Nanobody mutations against a Neptuniibacter LuxR-related regulator

The target is a LuxR C-terminal-related transcriptional regulator from Neptuniibacter sp., possibly a single domain of it.

Target sequence: MPSKKVDQLTERQKTVLEGIVQGKSFYVIGCDLGISEAGVRDHMDRIYKRIGVNNRTAAAVAYLKHLNPGMKTRAIGM

Starting nanobody (VHH), numbered sequentially along the chain: QVQLAESGGGLVQPGGSLRLSCSASGGTDSILQSGWYRQAPGKQRELVASIIVGLGGLTNYADSVKGRFTISRDNVEKRVYLEMNNLKPEDTAVYYCNALTSRGNYWGQGTQVTVSS

The two are predicted to dock like this:
């Protein structure tokens, strides 16, 4: 369900999620995108609302399921 | 662009152990999740284990291998391992290393694991 809503995110928001999956801090993600850490936090808040999750781990899992829907459902117990 | 190479397959007796290794080259900074899949003759390729690059390295396992197999990732060398213990004839398959990126999945050539009863 959250993974189906990832298509509604902007490309910038998807890039933020990729950074989260890779273990980057908001500071590092901000540096990569040329925005402040507060700006990254704002993106994360909008991501949470748009895809219906409440933490960064759930957002990252939804993104991974979105990228590989046919192979994830049997193996990922998250 | 990501290129994967598996090693460590072979022939082993039931109850034995093997360790598979996967090296990655090319756009390796784009990898979001690593995994091992396997395919037995006449069957579909199935996930064995996966590990997320970040988030503390969250893992997931197929029910048939839980408690026997362990996936791990060396983030410095971009190597992924599958430690396989208490092997069974049902584990016989070609094992494939996988890397998931935002651009799709990348696969190695596969390494044969044969568990003879």
């Amino acid at each position: 369900m959250p993974s189906k809503k990832v298509d509604q995110l902007t490309e910038r928001q998807k890039t933020v999620l990729e950074g989260i999956v890779q273990g980057k801090s908001f500071y590092v993600i901000g540096c990569d995108l040329g925005i402040s850490e507060a700006g990254v936090r704002d993106h994360m808040d909008r991501i949470y609302k748009r895809i219906g999750v409440n933490n960064r781990t759930a957002a990252a899992v939804a993104y991974l399921k979105h990228l590989n829907p046919g192979m994830k459902t049997r193996a990922i117990g998250m | 662009q990501v290129q994967l190479a598996e090693s460590g397959g072979g022939l082993v007796q039931p109850g034995g152990s093997l360790r598979l290794s996967c090296s990655a080259s090319g756009g390796t900074d784009s990898i979001l999740q690593s995994g091992w899949y396997r395919q037995a003759p006449g069957k579909q390729r199935e996930l064995v284990a996966s590990i997320i690059v970040g988030l503390g390295g969250l893992t997931n396992y197929a029910d048939s291998v839980k408690g026997r197999f362990t996936i791990s990732r060396d983030n410095v060398e971009k190597r992924v391992y599958l430690e396989m213990n208490n092997l069974k004839p049902e584990d016989t398959a070609v094992y494939y290393c996988n890397a998931l990126t935002s651009r799709g999945n990348y696969w190695g050539q596969g390494t044969q694991v044969t568990v003879s009863s």

None of these binders has been made or assayed; their structures and binding outcomes are all computed.

Trial 1. D29S/S102G changes CDR1 and CDR3 of the starting nanobody, the first reference. Binder D29 hydrogen-bonds through its backbone to target Q22, and S102 hydrogen-bonds to target E18. The variant is a better predicted binder and becomes the reference. S29 keeps the backbone bond, while G102 only brushes target E18, Y63 and L67. Binder I31 gains a backbone bond to Q22, although N105 and W107 lose their contacts with target N68 and M71. The loops may settle more comfortably, but neither mutation can be credited alone.

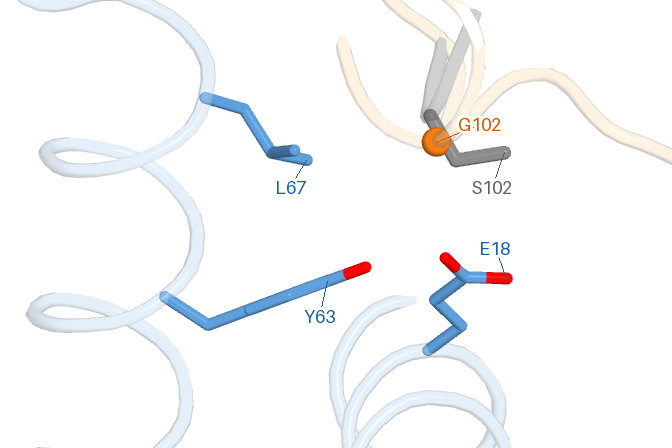
S102G beside target E18, Y63 and L67, with the old side chain gray, the new one orange and target residues blue. In every panel, a dashed line is a polar contact in that particular model; some don't hold up in repeat predictions, and the text doesn't count them.

Trial 2. I31V/G54S alters two binder residues that form backbone hydrogen bonds: I31 to target Q22, and G54, in CDR2, to the backbone of target V21. The result is a much poorer predicted binder, and the reference stays. Both bonds disappear. V31 has no lasting contact, and S54 merely grazes target V21, Q22 and G23. Glycine allows close approaches and unusual backbone angles, which a side chain at 54 may prevent.

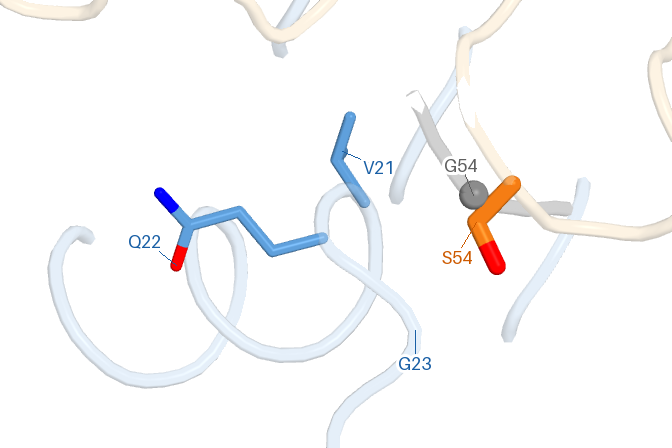
G54S with target V21, Q22 and G23.

Trial 3. I31Y/L55I replaces the isoleucine whose backbone bonds to target Q22 and the CDR2 leucine that rests against target V21 and A60. This pair makes a far poorer predicted binder and is dropped. Y31 preserves the backbone bond, but I55 reaches only V21. Isoleucine branches nearer the backbone than leucine and may fill this nonpolar site less well, though the tyrosine could also contribute.

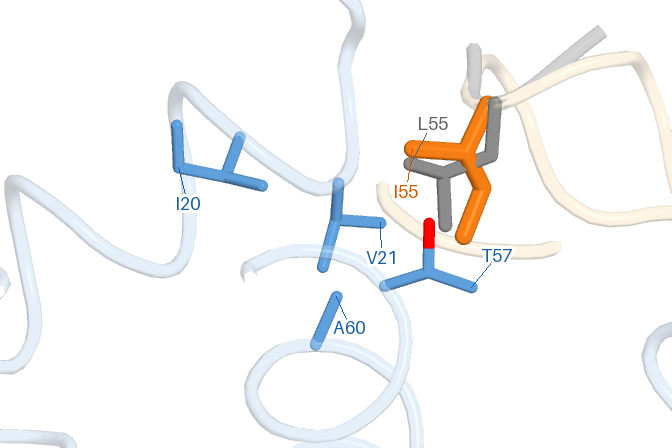
L55I with target I20, V21, T57 and A60.

Trial 4. S30K/I52H changes a CDR1 serine that skims target Q22 and a CDR2 isoleucine lying against target L64. The variant is a much poorer predicted binder, so the reference is unchanged. It cannot be placed reliably on the target, leaving no new contacts to read. A polar histidine is plausibly a bad partner for L64, but its effect is not separated from the lysine's.

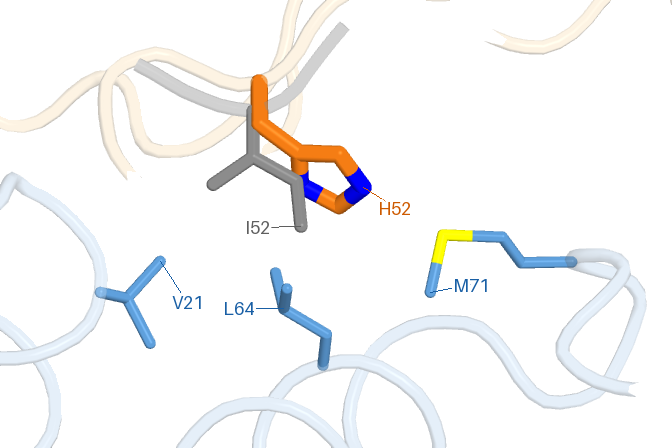
I52H with target V21, L64 and M71.

Trial 5. S29D/S30G/L55F restores the original aspartate and changes two more residues. Binder S29 has the backbone bond to target Q22, S30 is in marginal contact with Q22, and L55 lies against target V21 and A60. Together they give a better predicted binder, which is the new reference. Positions 29 and 30 keep their contacts, while F55 spreads across target I20, V21, R56, T57 and A60. The broader nonpolar face of the ring is the likeliest explanation, although the CDR1 mutations may help too.

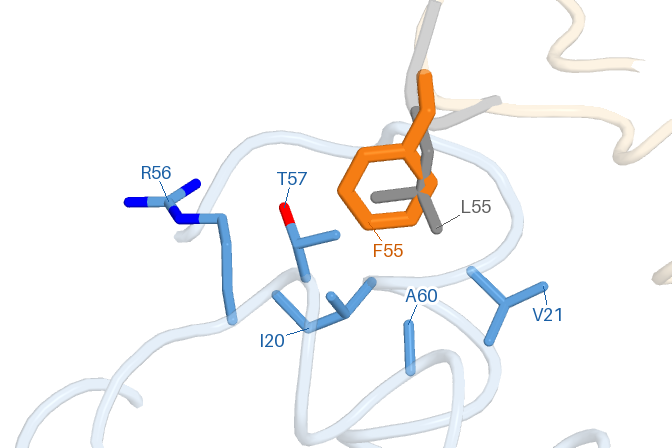
L55F with target I20, V21, R56, T57 and A60.

Trial 6. L32F/I52G/L100P changes a hydrophobic residue in each CDR. Binder L32 nestles among target E18, V21, Q22 and Y63, I52 meets target L64 and I76, and L100 meets target L67 and N68. The combination is a far poorer predicted binder and is not kept. No dependable binding position emerges. Phenylalanine may crowd the site at 32, glycine removes the side chain at 52, and proline constrains CDR3; any of these could be responsible.

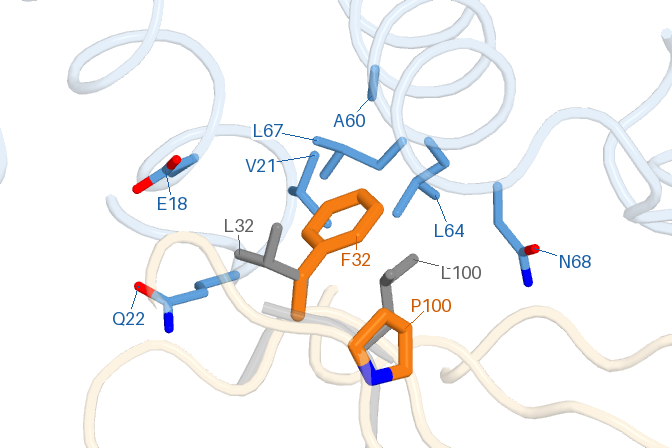
L32F and L100P, with the variant overlaid on the earlier design's pose, near target E18, V21, Q22, A60, L64, L67 and N68.

Trial 7. L32S/V53H/G54I affects the binder residues around target V21 and Q22. L32 contacts both, along with target E18 and Y63, while V53 leans on Q22 and G54 bonds to the V21 backbone. Again the variant is a much poorer predicted binder, and the reference holds. Its placement is uncertain. Serine probably leaves the leucine's space unfilled, while the larger residues at 53 and 54 may obstruct CDR2.

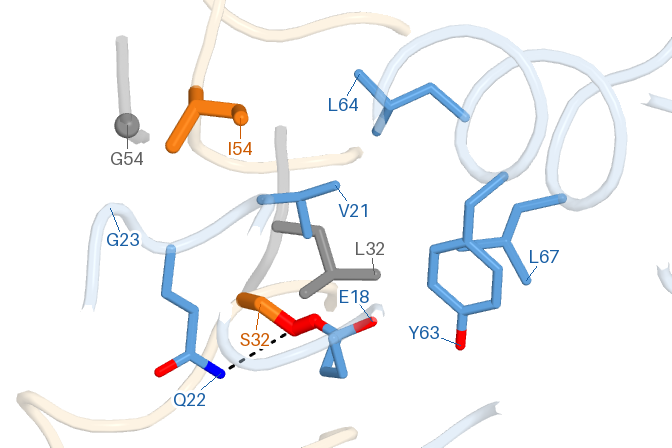
L32S and G54I with target E18, V21, Q22, G23, Y63, L64 and L67.

Trial 8. I31A/L58G/L100S shrinks three binder side chains. I31 bonds through its backbone to target Q22, L58 in CDR2 lies against target I76, and L100 contacts target L67 and N68. What results is a far poorer predicted binder, which is set aside. The model finds no convincing complex, possibly because so much nonpolar surface is removed at once.

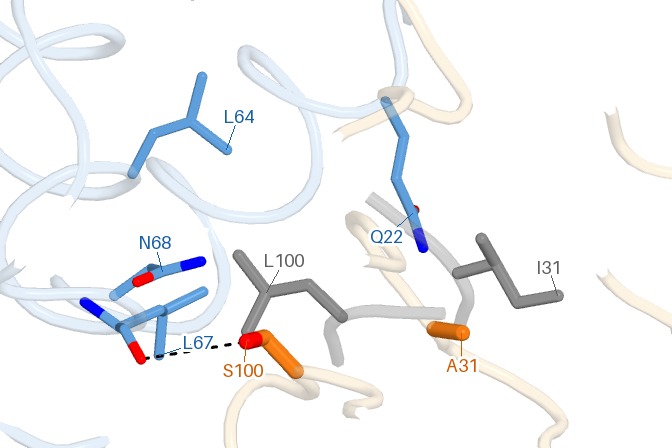
L100S and I31A with target Q22, L64, L67 and N68.

Trial 9. I52M/L58V/L100I exchanges hydrophobic residues for other hydrophobic residues. Binder I52 touches target L64 and I76, L58 touches I76, and L100 touches target L67 and N68. This is a much poorer predicted binder, and the reference remains. All three positions keep their partners and V58 adds target A75, although binder F55 loses target I20 and R56. These contacts do not explain so large a decline; side-chain shape may matter.

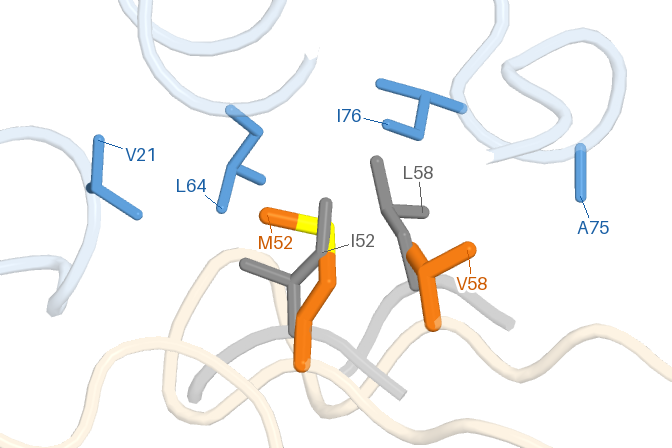
I52M and L58V with target V21, L64, A75 and I76.

Trial 10. Q33S/F55P/T59M changes F55, which covers target I20, V21, R56, T57 and A60, and two peripheral binder residues. Q33 grazes target L64 and M71, and T59 grazes target A75. The mutations yield a far poorer predicted binder and are discarded. The nanobody moves on the target, P55 contacts only target G23, and neither S33 nor M59 holds a contact. Losing the ring and restricting the CDR2 backbone probably account for much of this.

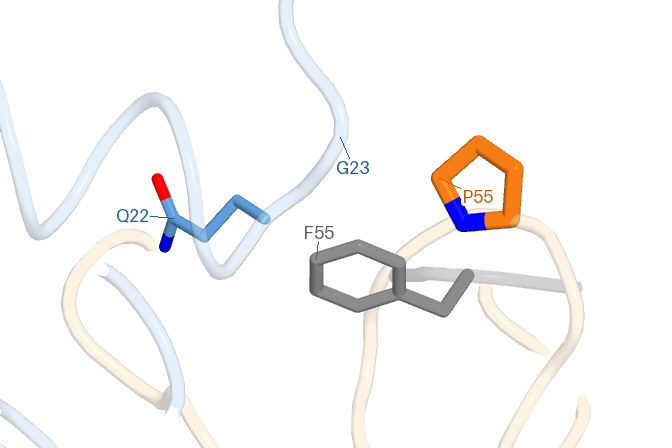
F55P, with the old binder overlaid on the new pose, near target Q22 and G23.

Trial 11. I52L alone moves the branch point of the binder side chain that meets target L64 and I76. The variant is a better predicted binder and takes over as the reference. L52 keeps both partners, but the nanobody repositions. Binder F55 gains I76 while losing target I20 and R56, L58 gains target A75, and G54 loses its backbone bond to target V21. Leucine's shape seems to let CDR2 sit better against A75 and I76, enough to outweigh the lost hydrogen bond.

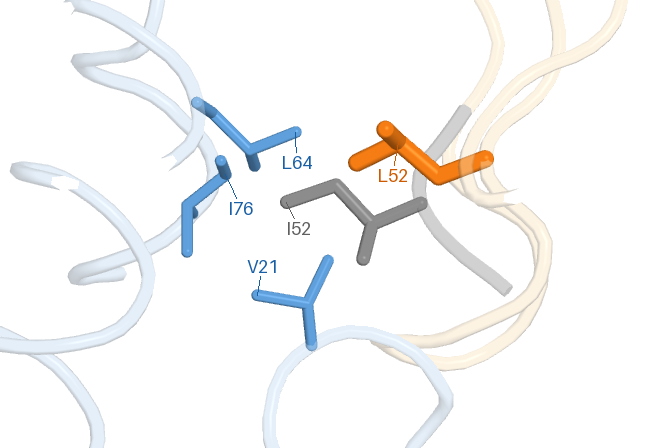
I52L with target V21, L64 and I76.

Trial 12. L32I/G102L changes the binder leucine set among target E18, V21, Q22 and Y63, and the glycine that brushes target E18, Y63 and L67. The pair gives a much poorer predicted binder and is not carried forward. No trustworthy arrangement is found. Both positions face E18 and Y63, so new bulk at 102 and different branching at 32 may crowd the same area.

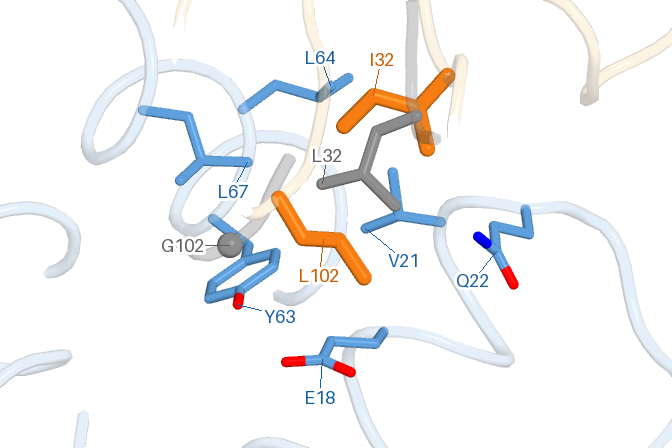
L32I and G102L with target E18, V21, Q22, Y63, L64 and L67.

Trial 13. G30S/I31P/L100Y alters binder G30, which skims target Q22, I31, whose backbone bonds to Q22, and L100, which lies against target L67. The variant is a far poorer predicted binder, leaving the reference in place. Its orientation on the target is unresolved. Proline lacks a backbone NH and could distort CDR1, while tyrosine may be too large beside L67.

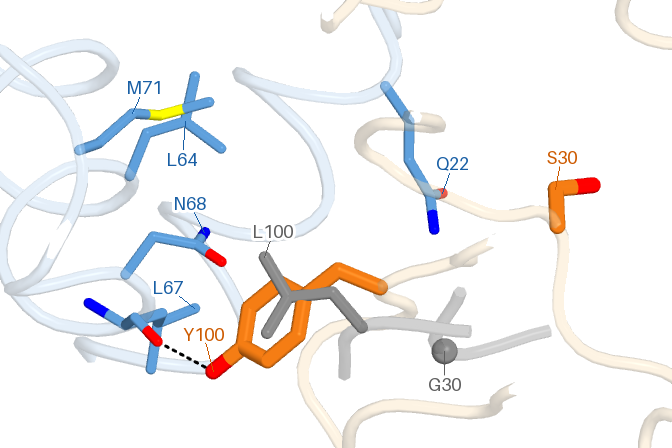
L100Y and G30S with target Q22, L64, L67, N68 and M71.

Trial 14. L32I/G54L/T101I touches all three CDRs. Binder L32 contacts target E18, V21, Q22 and Y63, G54 now only grazes target V21, Q22 and G23, and T101 grazes target L67. A much poorer predicted binder results, and it is dropped. There is no reliable complex to inspect. L32I and a side chain at 54 have each appeared in other poorer variants, so both are suspects.

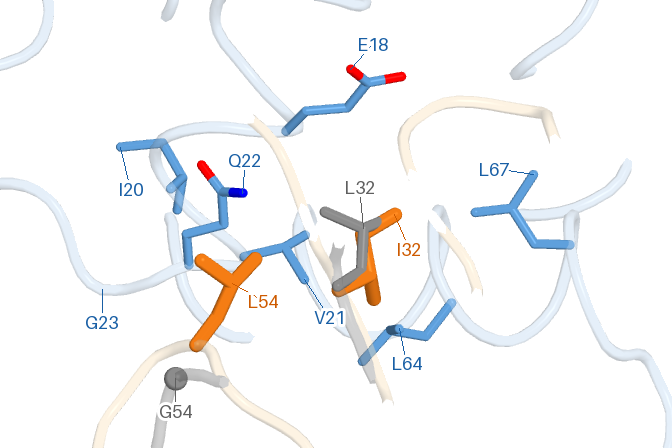
L32I and G54L, with the variant overlaid on the earlier design's pose, near target E18, I20, V21, Q22, G23, L64 and L67.

Trial 15. L52I/F55L/G102S returns three binder positions to their starting residues. L52 meets target L64 and I76, F55 meets target V21, A60 and I76, and G102 brushes target E18, Y63 and L67. The reversion is a far poorer predicted binder, so the reference stands. The nanobody moves: I52 keeps only L64, L55 makes just glancing contacts, and S102 does not recover its bond to E18. Binder L32, V53 and L58 lose target Y63, Q22 and A75, respectively. Binder G54 again bonds to V21, and L100 and N105 regain target N68, but these gains apparently cannot replace the lost packing.

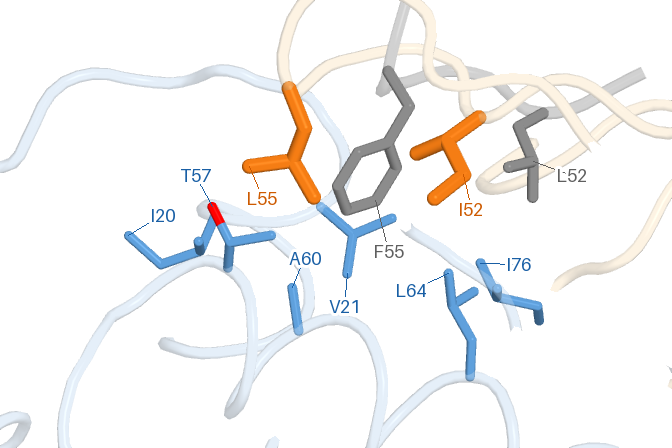
F55L and L52I with target I20, V21, T57, A60, L64 and I76.

Trial 16. Q33H/L58F puts rings in place of binder Q33, which skims target M71, and L58, which rests against target A75 and I76. The variant is a poorer predicted binder and is not adopted. Yet H33 sits more firmly against M71, F58 keeps both partners, binder F55 gains target T57, and binder N60 hydrogen-bonds to the backbone of target K72. The contacts do not account for the decline.

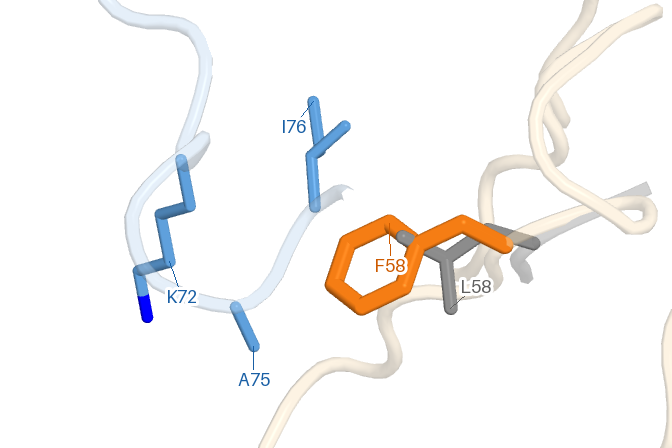
L58F with target K72, A75 and I76.

Trial 17. G54N alone adds a polar side chain where the binder's glycine grazes target V21, Q22 and G23. It makes a much poorer predicted binder, and the reference is retained. N54 hydrogen-bonds to the backbone of target I20 and V21 and presses against V21, Q22 and G23. However, binder I31 loses its bond to Q22, and L32 loses target E18 and Y63. The new side chain appears to win local contacts by displacing CDR1, consistent with the poor showing of the other replacements for G54.

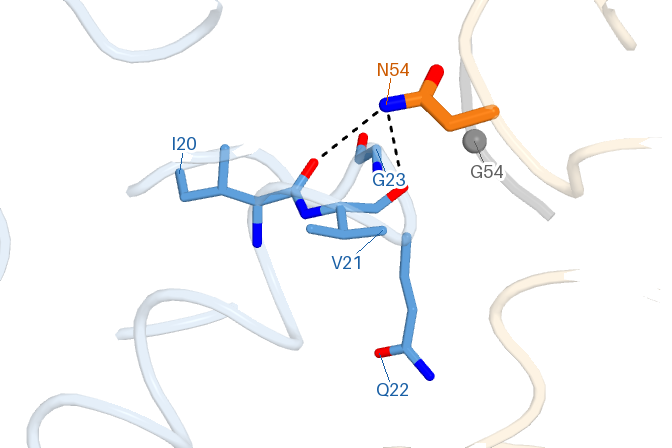
G54N with target I20, V21, Q22 and G23.

Trial 18. I31Y/G54P replaces binder I31, with its backbone bond to target Q22, and G54, lightly in contact with target V21, Q22 and G23. The outcome is a far poorer predicted binder, which is not kept. The model cannot settle on a placement. Since Y31 preserves the backbone bond in trial 3, the rigid proline at 54 is the stronger suspect.

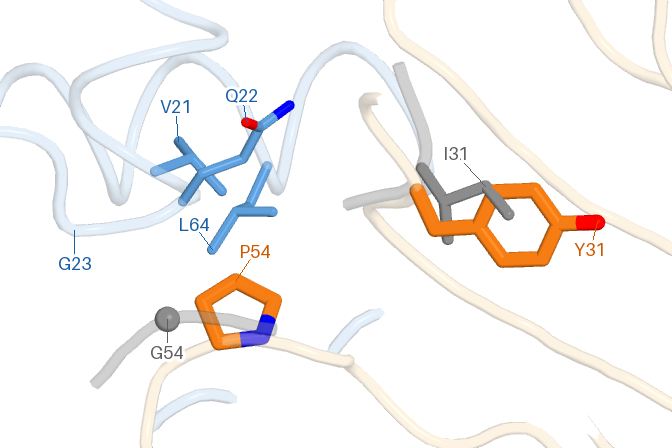
G54P and I31Y with target V21, Q22, G23 and L64.

The best design overall is the reference from trial 11, which carries S30G/I52L/L55F/S102G relative to the start. It is a far better predicted binder than the starting nanobody, and its interface is modelled with confidence.

Final sequence: QVQLAESGGGLVQPGGSLRLSCSASGGTDGILQSGWYRQAPGKQRELVASILVGFGGLTNYADSVKGRFTISRDNVEKRVYLEMNNLKPEDTAVYYCNALTGRGNYWGQGTQVTVSS

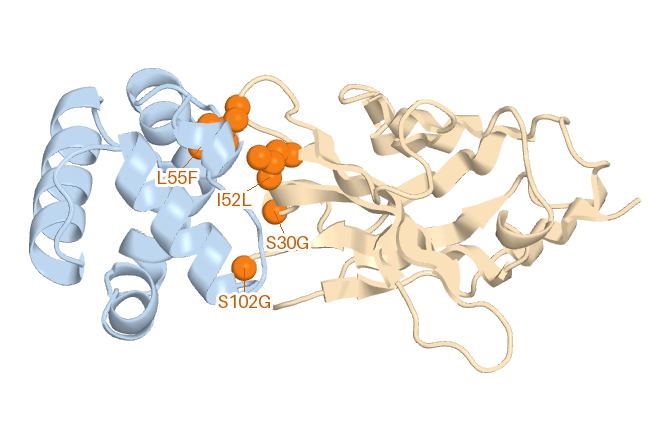
The whole final complex, with the target pale blue, the binder pale orange and side chains that differ from the start as orange spheres.

Against this target, the predictions favor well-fitted hydrophobic side chains on a mostly helical surface. In CDR2, they favor leucine at 52 against target L64 and I76, phenylalanine at 55 against target V21, A60 and I76, and leucine at 58 against target A75 and I76. Binder V53 adds a contact with target Q22. In CDR1, the backbones of 29 and 31 bond to Q22, and L32 fits among target E18, V21, Q22 and Y63. In CDR3, L100 covers target L67.

The predictions also favor glycine at binder position 54 and, less certainly, a minimal residue at 102. Only the preferences for L52 over isoleucine and G54 over asparagine rest on single mutations; the others are inferred from combinations. The changes to avoid are a side chain at 54, proline in the contacting loops, small or polar replacements for the hydrophobic residues, and even conservative swaps at L32 or L100. Extra hydrogen bonds are not favored when they come at the expense of this packing.